Designing a nanobody against a Bacteroidota 3-hydroxyacyl-ACP dehydratase

The surface covered by this nanobody lay on a 3-hydroxyacyl-ACP dehydratase from Bacteroidota. It spanned a helix and neighbouring strands, and offered a mixture of hydrophobic side chains, polar groups and exposed backbone. Every structure and effect described here was computed, and none came from measurement.

Target sequence: MTLINDLFEIMENSGNESSLTATIKLHPGHIIYKGHFPGHPVTPGVIQVQIVQELLENQLKRKLNLIEMPDCKFLKVLNPAEVKQLTVSIEYAGKDDLLNVKAIGKNDSGIFFKLSAVYHK

Starting nanobody: QVQLQESGGGLVQTGGSLRLSCKASGRISSEYIMAWSRQAPGKQREFVASIISVSDTTYYSGSVKGRFTVSRDNAKETVYLQMNDLKPEDSAVYYCAALVLERRGDSYRMRRYWGRGTQVTVSS

Co-folded model of the target and the binder:
């Protein structure tokens, strides 16, 4: 059900009250990649969004509900067979029951995704 | 453009069950989050449950966890809310919503689209 310790593992993380950086290891043998796509593993956009949400929930120790994602760029295909580790950097700020988030997923070869999102705490 | 239509609402006695459906139409990608919310008279609309496509990860509000189950049928582009052990405080208009991953030029977005709602009334 959750992706942490299933689709991916957290290798390192650090953070404070407004930011989180995590290095994660993707598991290319995961069942999601058999459905998306057989013989050609590609991490779906909605799964990249879910990875960001789960990293946030792990840091904040609470469940979040995505309200909207006004912008997201998928700049490189996230193939787990080629990208063993990914660094996800998340900046977030709360106001009332809302959490405004900006996230970047990258490695030494470049940026795979950038997104902005709003969650309900 | 996404259009959502809820159905399955009605009158039910305390302790009873009801199953809501939300059918999506229009151009919809296979990557989305579908959610149920509800609004009782004089109260703010509140989150009930959601399901993420591809992973089928589900979320529930504390007030319905253990009694309600969200599920989906990809072939029919339909999301369901099974409501068991209903209580008078569950009476509300139930709305489905969709956050659909949509291409916009060189980027993507997820925006929330709302259905028109379906009334659920639980009598004591």
């Amino acid at each position: 059900m959750t992706l942490i310790n299933d689709l991916f593992e957290i290798m390192e993380n650090s953070g404070n009250e407004s930011s989180l950086t995590a290095t994660i290891k993707l598991h290319p043998g995961h069942i999601i990649y058999k459905g998306h796509f057989p013989g050609h593993p590609v991490t779906p956009g909605v799964i990249q969004v879910q990875i960001v949400q789960e990293l946030l929930e792990n840091q904040l120790k609470r469940k979040l509900n995505l309200i909207e994602m006004p912008d997201c760029k998928f700049l490189k295909v996230l193939n787990p067979a080629e990208v063993k580790q990914l660094t996800v950097s998340i900046e977030y700020a709360g106001k009332d029951d809302l959490l405004n988030v900006k996230a970047i997923g990258k490695n030494d070869s470049g940026i795979f995704f950038k997104l902005s999102a709003v969650y309900h705490k | 453009q996404v259009q959502l239509q809820e159905s399955g609402g009605g009158l039910v006695q305390t302790g009873g069950s009801l199953r809501l459906s939300c059918k999506a139409s229009g151009r919809i990608s296979s990557e989305y989050i579908m959610a149920w919310s509800r609004q009782a008279p004089g109260k703010q609309r509140e989150f009930v449950a959601s399901i993420i496509s591809v992973s089928d990860t589900t979320y529930y509000s504390g007030s319905v966890k253990g009694r309600f189950t969200v599920s989906r049928d990809n072939a029919k582009e339909t999301v369901y809310l099974q409501m068991n052990d209903l209580k008078p405080e569950d009476s509300a208009v139930y709305y489905c919503a969709a956050l659909v991953l949509e291409r916009r030029g060189d980027s993507y977005r997820m925006r929330r689209y709302w259905g028109r709602g379906t009334q659920v009334t639980v009598s004591s």

Residues are numbered sequentially along each chain, not by an antibody scheme. At the outset, the binder's CDR1 and CDR2 loops met the target helix around V46 and Q50, while CDR3 ran along target M69 to F74. Each variant was made by mutating the current lead, meaning the best binder so far.

1. S55D replaced a CDR2 serine that hydrogen-bonded to target Q50. As far as binding went, the mutation was predicted to be detrimental. The aspartate lost that bond and lay against target I32, where its charge was probably poorly accommodated. New contacts from binder L101 to target V46 and from binder R112 to the target L66 backbone did not compensate.

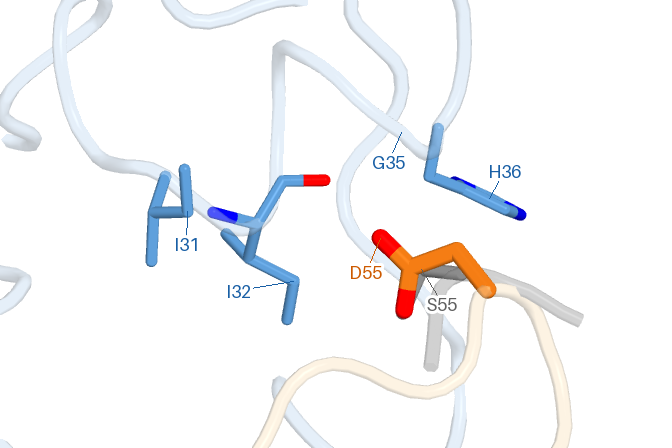
S55D near target I32, G35 and H36, with the old binder overlaid on the new pose, the old side chain gray, the new one orange and target residues blue. The close-ups each come from a single predicted structure, whose polar contacts are dashed; only those that persist from model to model count as bonds in the text.

2. Y32G removed a CDR1 tyrosine that only grazed target V46. The predicted hold on the target became much looser, and the binder could not be placed reliably. So slight a contact hardly explained this; the ring may have supported the loop's shape, which flexible glycine could not.

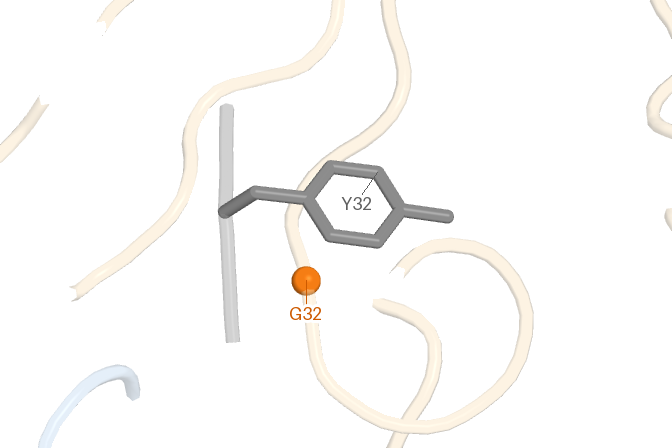
Y32G, with no target residue near enough to be drawn.

3. S55H and L101F changed the serine bonded to target Q50 and a CDR3 leucine resting on target G45 and F74. Modelling said the pair greatly weakened the interface. No dependable binding geometry emerged. Either larger side chain might have crowded the site, but their effects could not be separated.

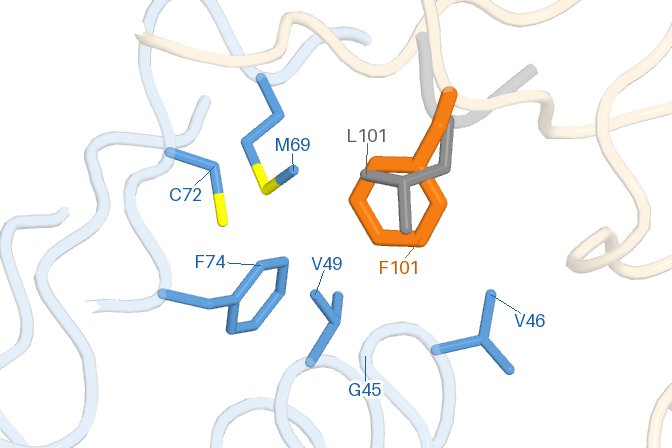
L101F among target G45, V46, M69 and F74.

4. S107K replaced a CDR3 serine that hydrogen-bonded to target D71. The modelled complex was likely far looser than with the current lead, and its arrangement was uncertain. Although lysine could in principle pair with that aspartate, nearby target K73 may have repelled it.

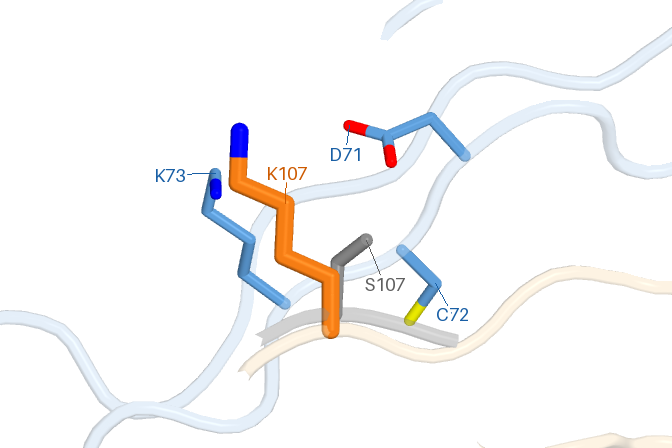
S107K overlaid on the earlier pose, beside target D71, C72 and K73.

5. S55G and R112A removed the serine bonded to target Q50 and a CDR3 arginine that brushed target I67. The predicted binding call was a loss. With no trustworthy structure for the complex, the contacts offered no explanation, and neither mutation could be blamed alone.

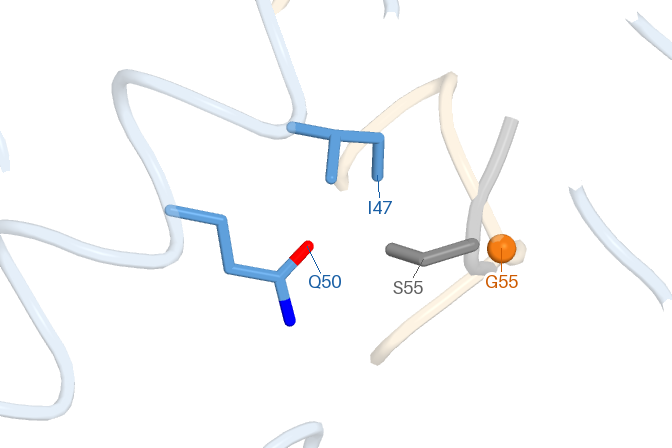
S55G overlaid on the earlier pose, beside target I47 and Q50.

6. V54G and S55T altered adjacent CDR2 residues: the valine nestled against target I32, V46 and I47, and the serine bonded to target Q50. Swapped into the current lead, they left predicted binding about the same, so the lead stayed. The glycine only skimmed target G35, and binder E31 lost its packing against target P44 and V46. However, the threonine met target I32 and H36, and binder L101 reached target V46, so gains may have balanced losses.

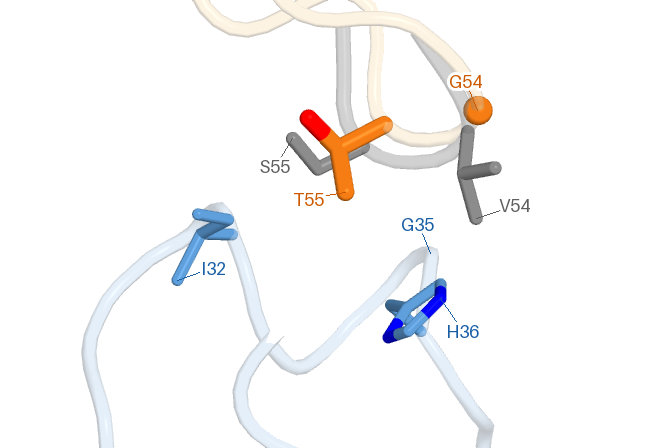
V54G and S55T near target I32, G35 and H36, with the old binder overlaid on the new pose.

7. T58W and R112V replaced a CDR2 threonine with no persistent target contact and the arginine at the edge of target I67. For predicted binding, the pair was severely detrimental. The binder found no well-defined position, leaving the cause unresolved.

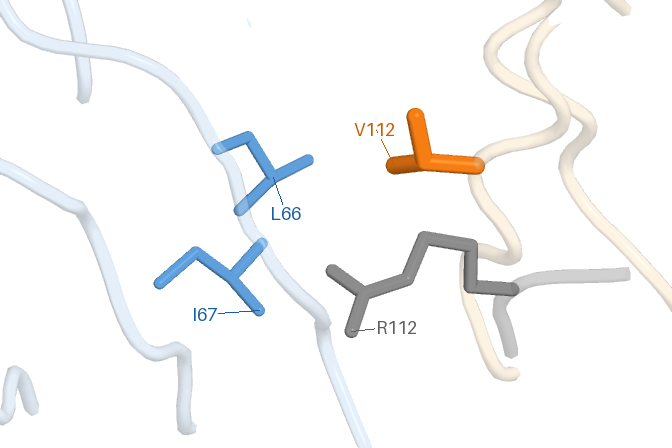
R112V beside target L66 and I67.

8. I52P and Y108R changed a CDR2 isoleucine lying against target Q50 and a CDR3 tyrosine that leaned on target F74 and shared a backbone hydrogen bond with target C72. The computed hold became looser. Arginine kept both of the tyrosine's contacts, and CDR3 gained others, but proline made no lasting contact. Lost packing or a distorted CDR2 backbone was a plausible cause, although I52P was not tested alone.

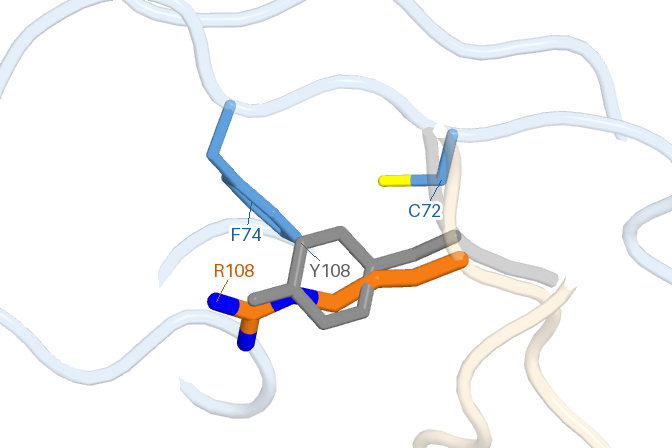
Y108R beside target C72 and F74.

9. I28L and Y108S changed a CDR1 isoleucine without steady contacts and the same tyrosine at target C72 and F74. Modelling left the interface about as strong as before, and the pair was not adopted. The leucine stayed off the target, while the serine lost the packing but kept the backbone bond, which needs no particular side chain. The ring appeared dispensable in this setting.

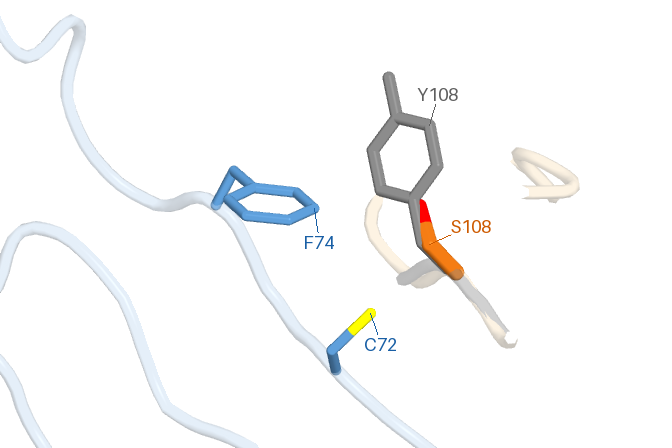
Y108S beside target C72 and F74.

10. D106E and S107G replaced a CDR3 aspartate that lightly touched target K73 and the serine bonded to target D71. The predicted complex was likely looser than with the current lead. Neither new residue held a target contact. Glycine may have made the loop more mobile while offering nothing in place of the hydrogen bond, though the glutamate could also have contributed.

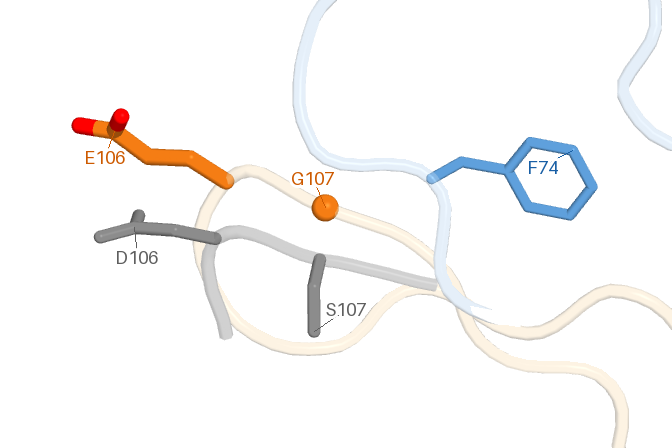
D106E and S107G near target F74, with the old binder overlaid on the new pose.

11. S107L replaced the serine bonded to target D71 with leucine. The predicted binding call was a large gain, and this variant became the current lead. The binder shifted, with the leucine just brushing target F74 and L75. Binder I33, F47 and I52 gained packing against target V49, I67 and V46, respectively, while CDR3 lost its backbone bonds to target M69 and C72 and its contact with target G45. The benefit may have come from hydrophobic packing across the shifted interface, since the leucine's own contacts explained little.

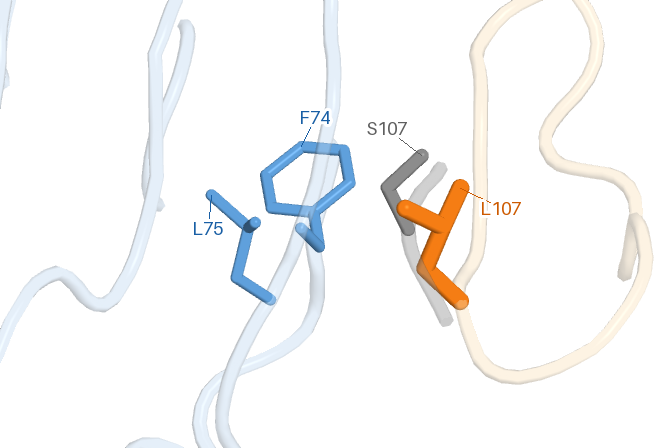
S107L near target F74 and L75, with the old binder overlaid on the new pose.

12. I52L and Y108S changed the isoleucine now touching target V46 and Q50 and the tyrosine whose packing and backbone bond now both involved target F74. Introduced into the current lead, they sharply impaired predicted binding. No reliable placement was found. The ring may have mattered more after the shift, or leucine's different branching may have fitted poorly against the helix.

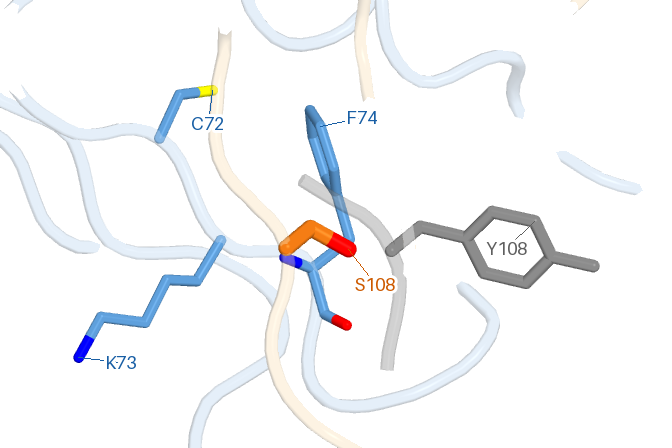
Y108S overlaid on the earlier pose, beside target C72, K73 and F74.

13. S55G and V100P replaced the serine that touched target M1 and bonded to target Q50, and a CDR3 valine with no stable target contact. As far as predicted binding went, the pair was beneficial, and both joined S107L in the current lead. The glycine only grazed target I32 and the proline made no steady contact, but the binder shifted again. Binder Y59 gained packing and a hydrogen bond with target Q50, binder I33 moved from target V49 to V46, and the backbone bonds to target M69 and C72 were present once more. Glycine may have let CDR2 settle while proline stiffened CDR3. Since S55G had also appeared in a losing pair, it could not be credited alone.

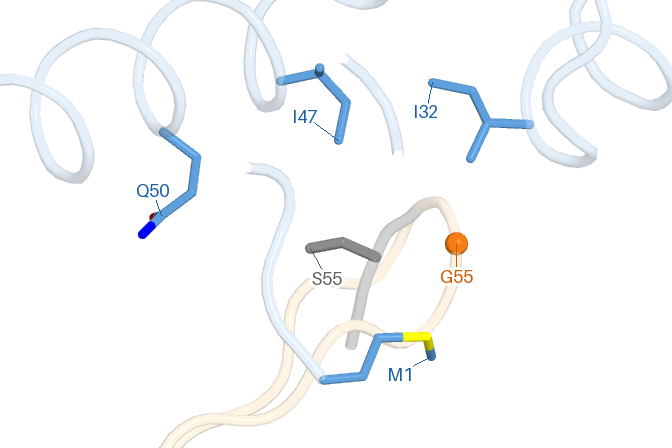
S55G among target M1, I32, I47 and Q50.

14. Y108S and R111K changed the tyrosine, again bonded to target C72 and resting on target F74, and a CDR3 arginine without a regular target partner. The expected hold became much looser, and the complex could not be modelled with confidence. Because R111K was conservative, the result suggested a need for the ring in this lead, without proving it.

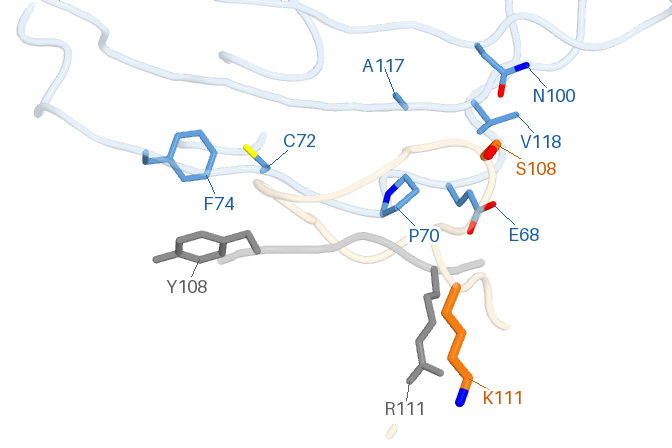
Y108S and R111K overlaid on the earlier pose, near target E68, P70, C72 and F74.

15. Y108I and R109S replaced that tyrosine at target C72 and F74 and a CDR3 arginine in slight contact with target M69 and P70. Modelling said the pair greatly weakened the interface. Isoleucine kept the backbone bond and lay against target C72 and F74, and serine met target P70. However, binder L101 traded target F74 for V46, and binder R112 lost a hydrogen bond to target N65. These indirect losses may have outweighed the local packing.

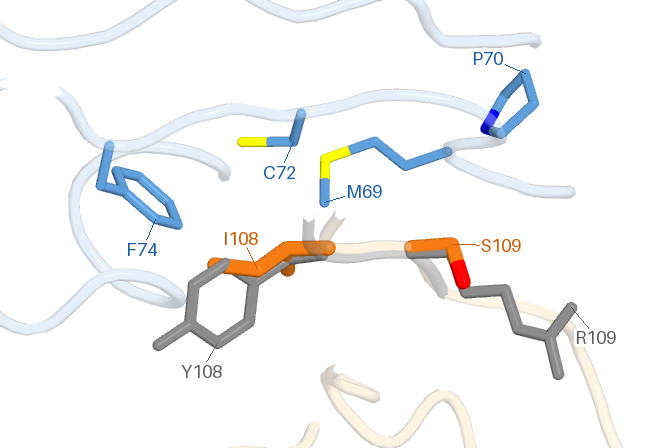
Y108I and R109S beside target M69, P70, C72 and F74.

16. L101M and M110W changed the leucine on target G45 and F74 and a CDR3 methionine that sat among target V49, L66 and M69, with a backbone bond to the last. The computed complex was likely far looser than with the current lead. It had no well-supported geometry. Tryptophan may have been too bulky for the methionine's niche, although L101M could have shared responsibility.

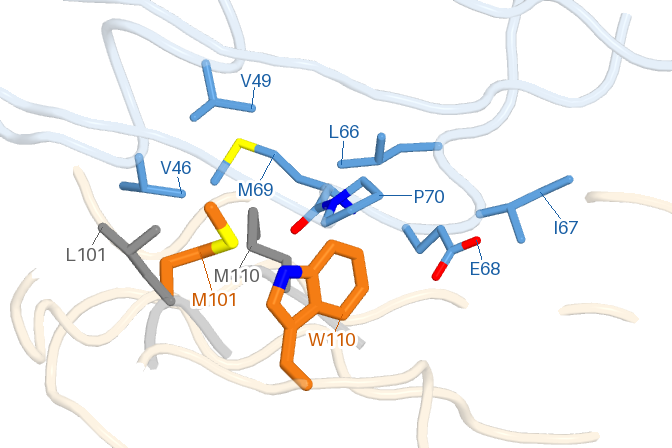
L101M and M110W overlaid on the earlier pose, near target V46, V49, L66 and M69.

The best design was variant 13, carrying S55G, V100P and S107L. It was predicted to bind far better than the starting nanobody, with a confidently modelled interface.

Final nanobody: QVQLQESGGGLVQTGGSLRLSCKASGRISSEYIMAWSRQAPGKQREFVASIISVGDTTYYSGSVKGRFTVSRDNAKETVYLQMNDLKPEDSAVYYCAALPLERRGDLYRMRRYWGRGTQVTVSS

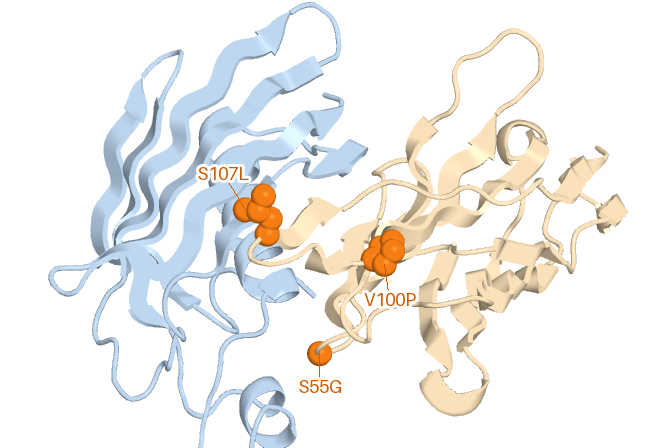
The whole final complex, with the target pale blue, the binder pale orange and the side chains that differ from the start as orange spheres.

Over the target helix, the predictions favored a design with hydrophobic packing flanked by hydrogen bonds. Binder I33, I52 and V54 supplied aliphatic side chains around target V46. Binder E31 bonded to the backbone of target G45 and V46, and binder Y59 to target Q50 and E54. Along the strands, binder Y108 and M110 paired with the backbone of target C72 and M69. The flexible methionine also fitted among target V49, L66 and M69, binder L101 and Y108 covered target F74, and binder R112 donated hydrogen bonds to target N65 and the L66 backbone. Several of these roles rested on modelled contacts alone.

The clearest predicted preference was for leucine at binder position 107, which finally lay against target K73, followed by glycine at 55 together with proline at 100. The predictions argued against lysine at binder position 107, aspartate at 55 and glycine at 32. More tentatively, because the evidence came from paired mutations, they favored avoiding aromatic bulk at binder positions 101 and 110, and keeping I52, R112 and, once L107 was present, Y108.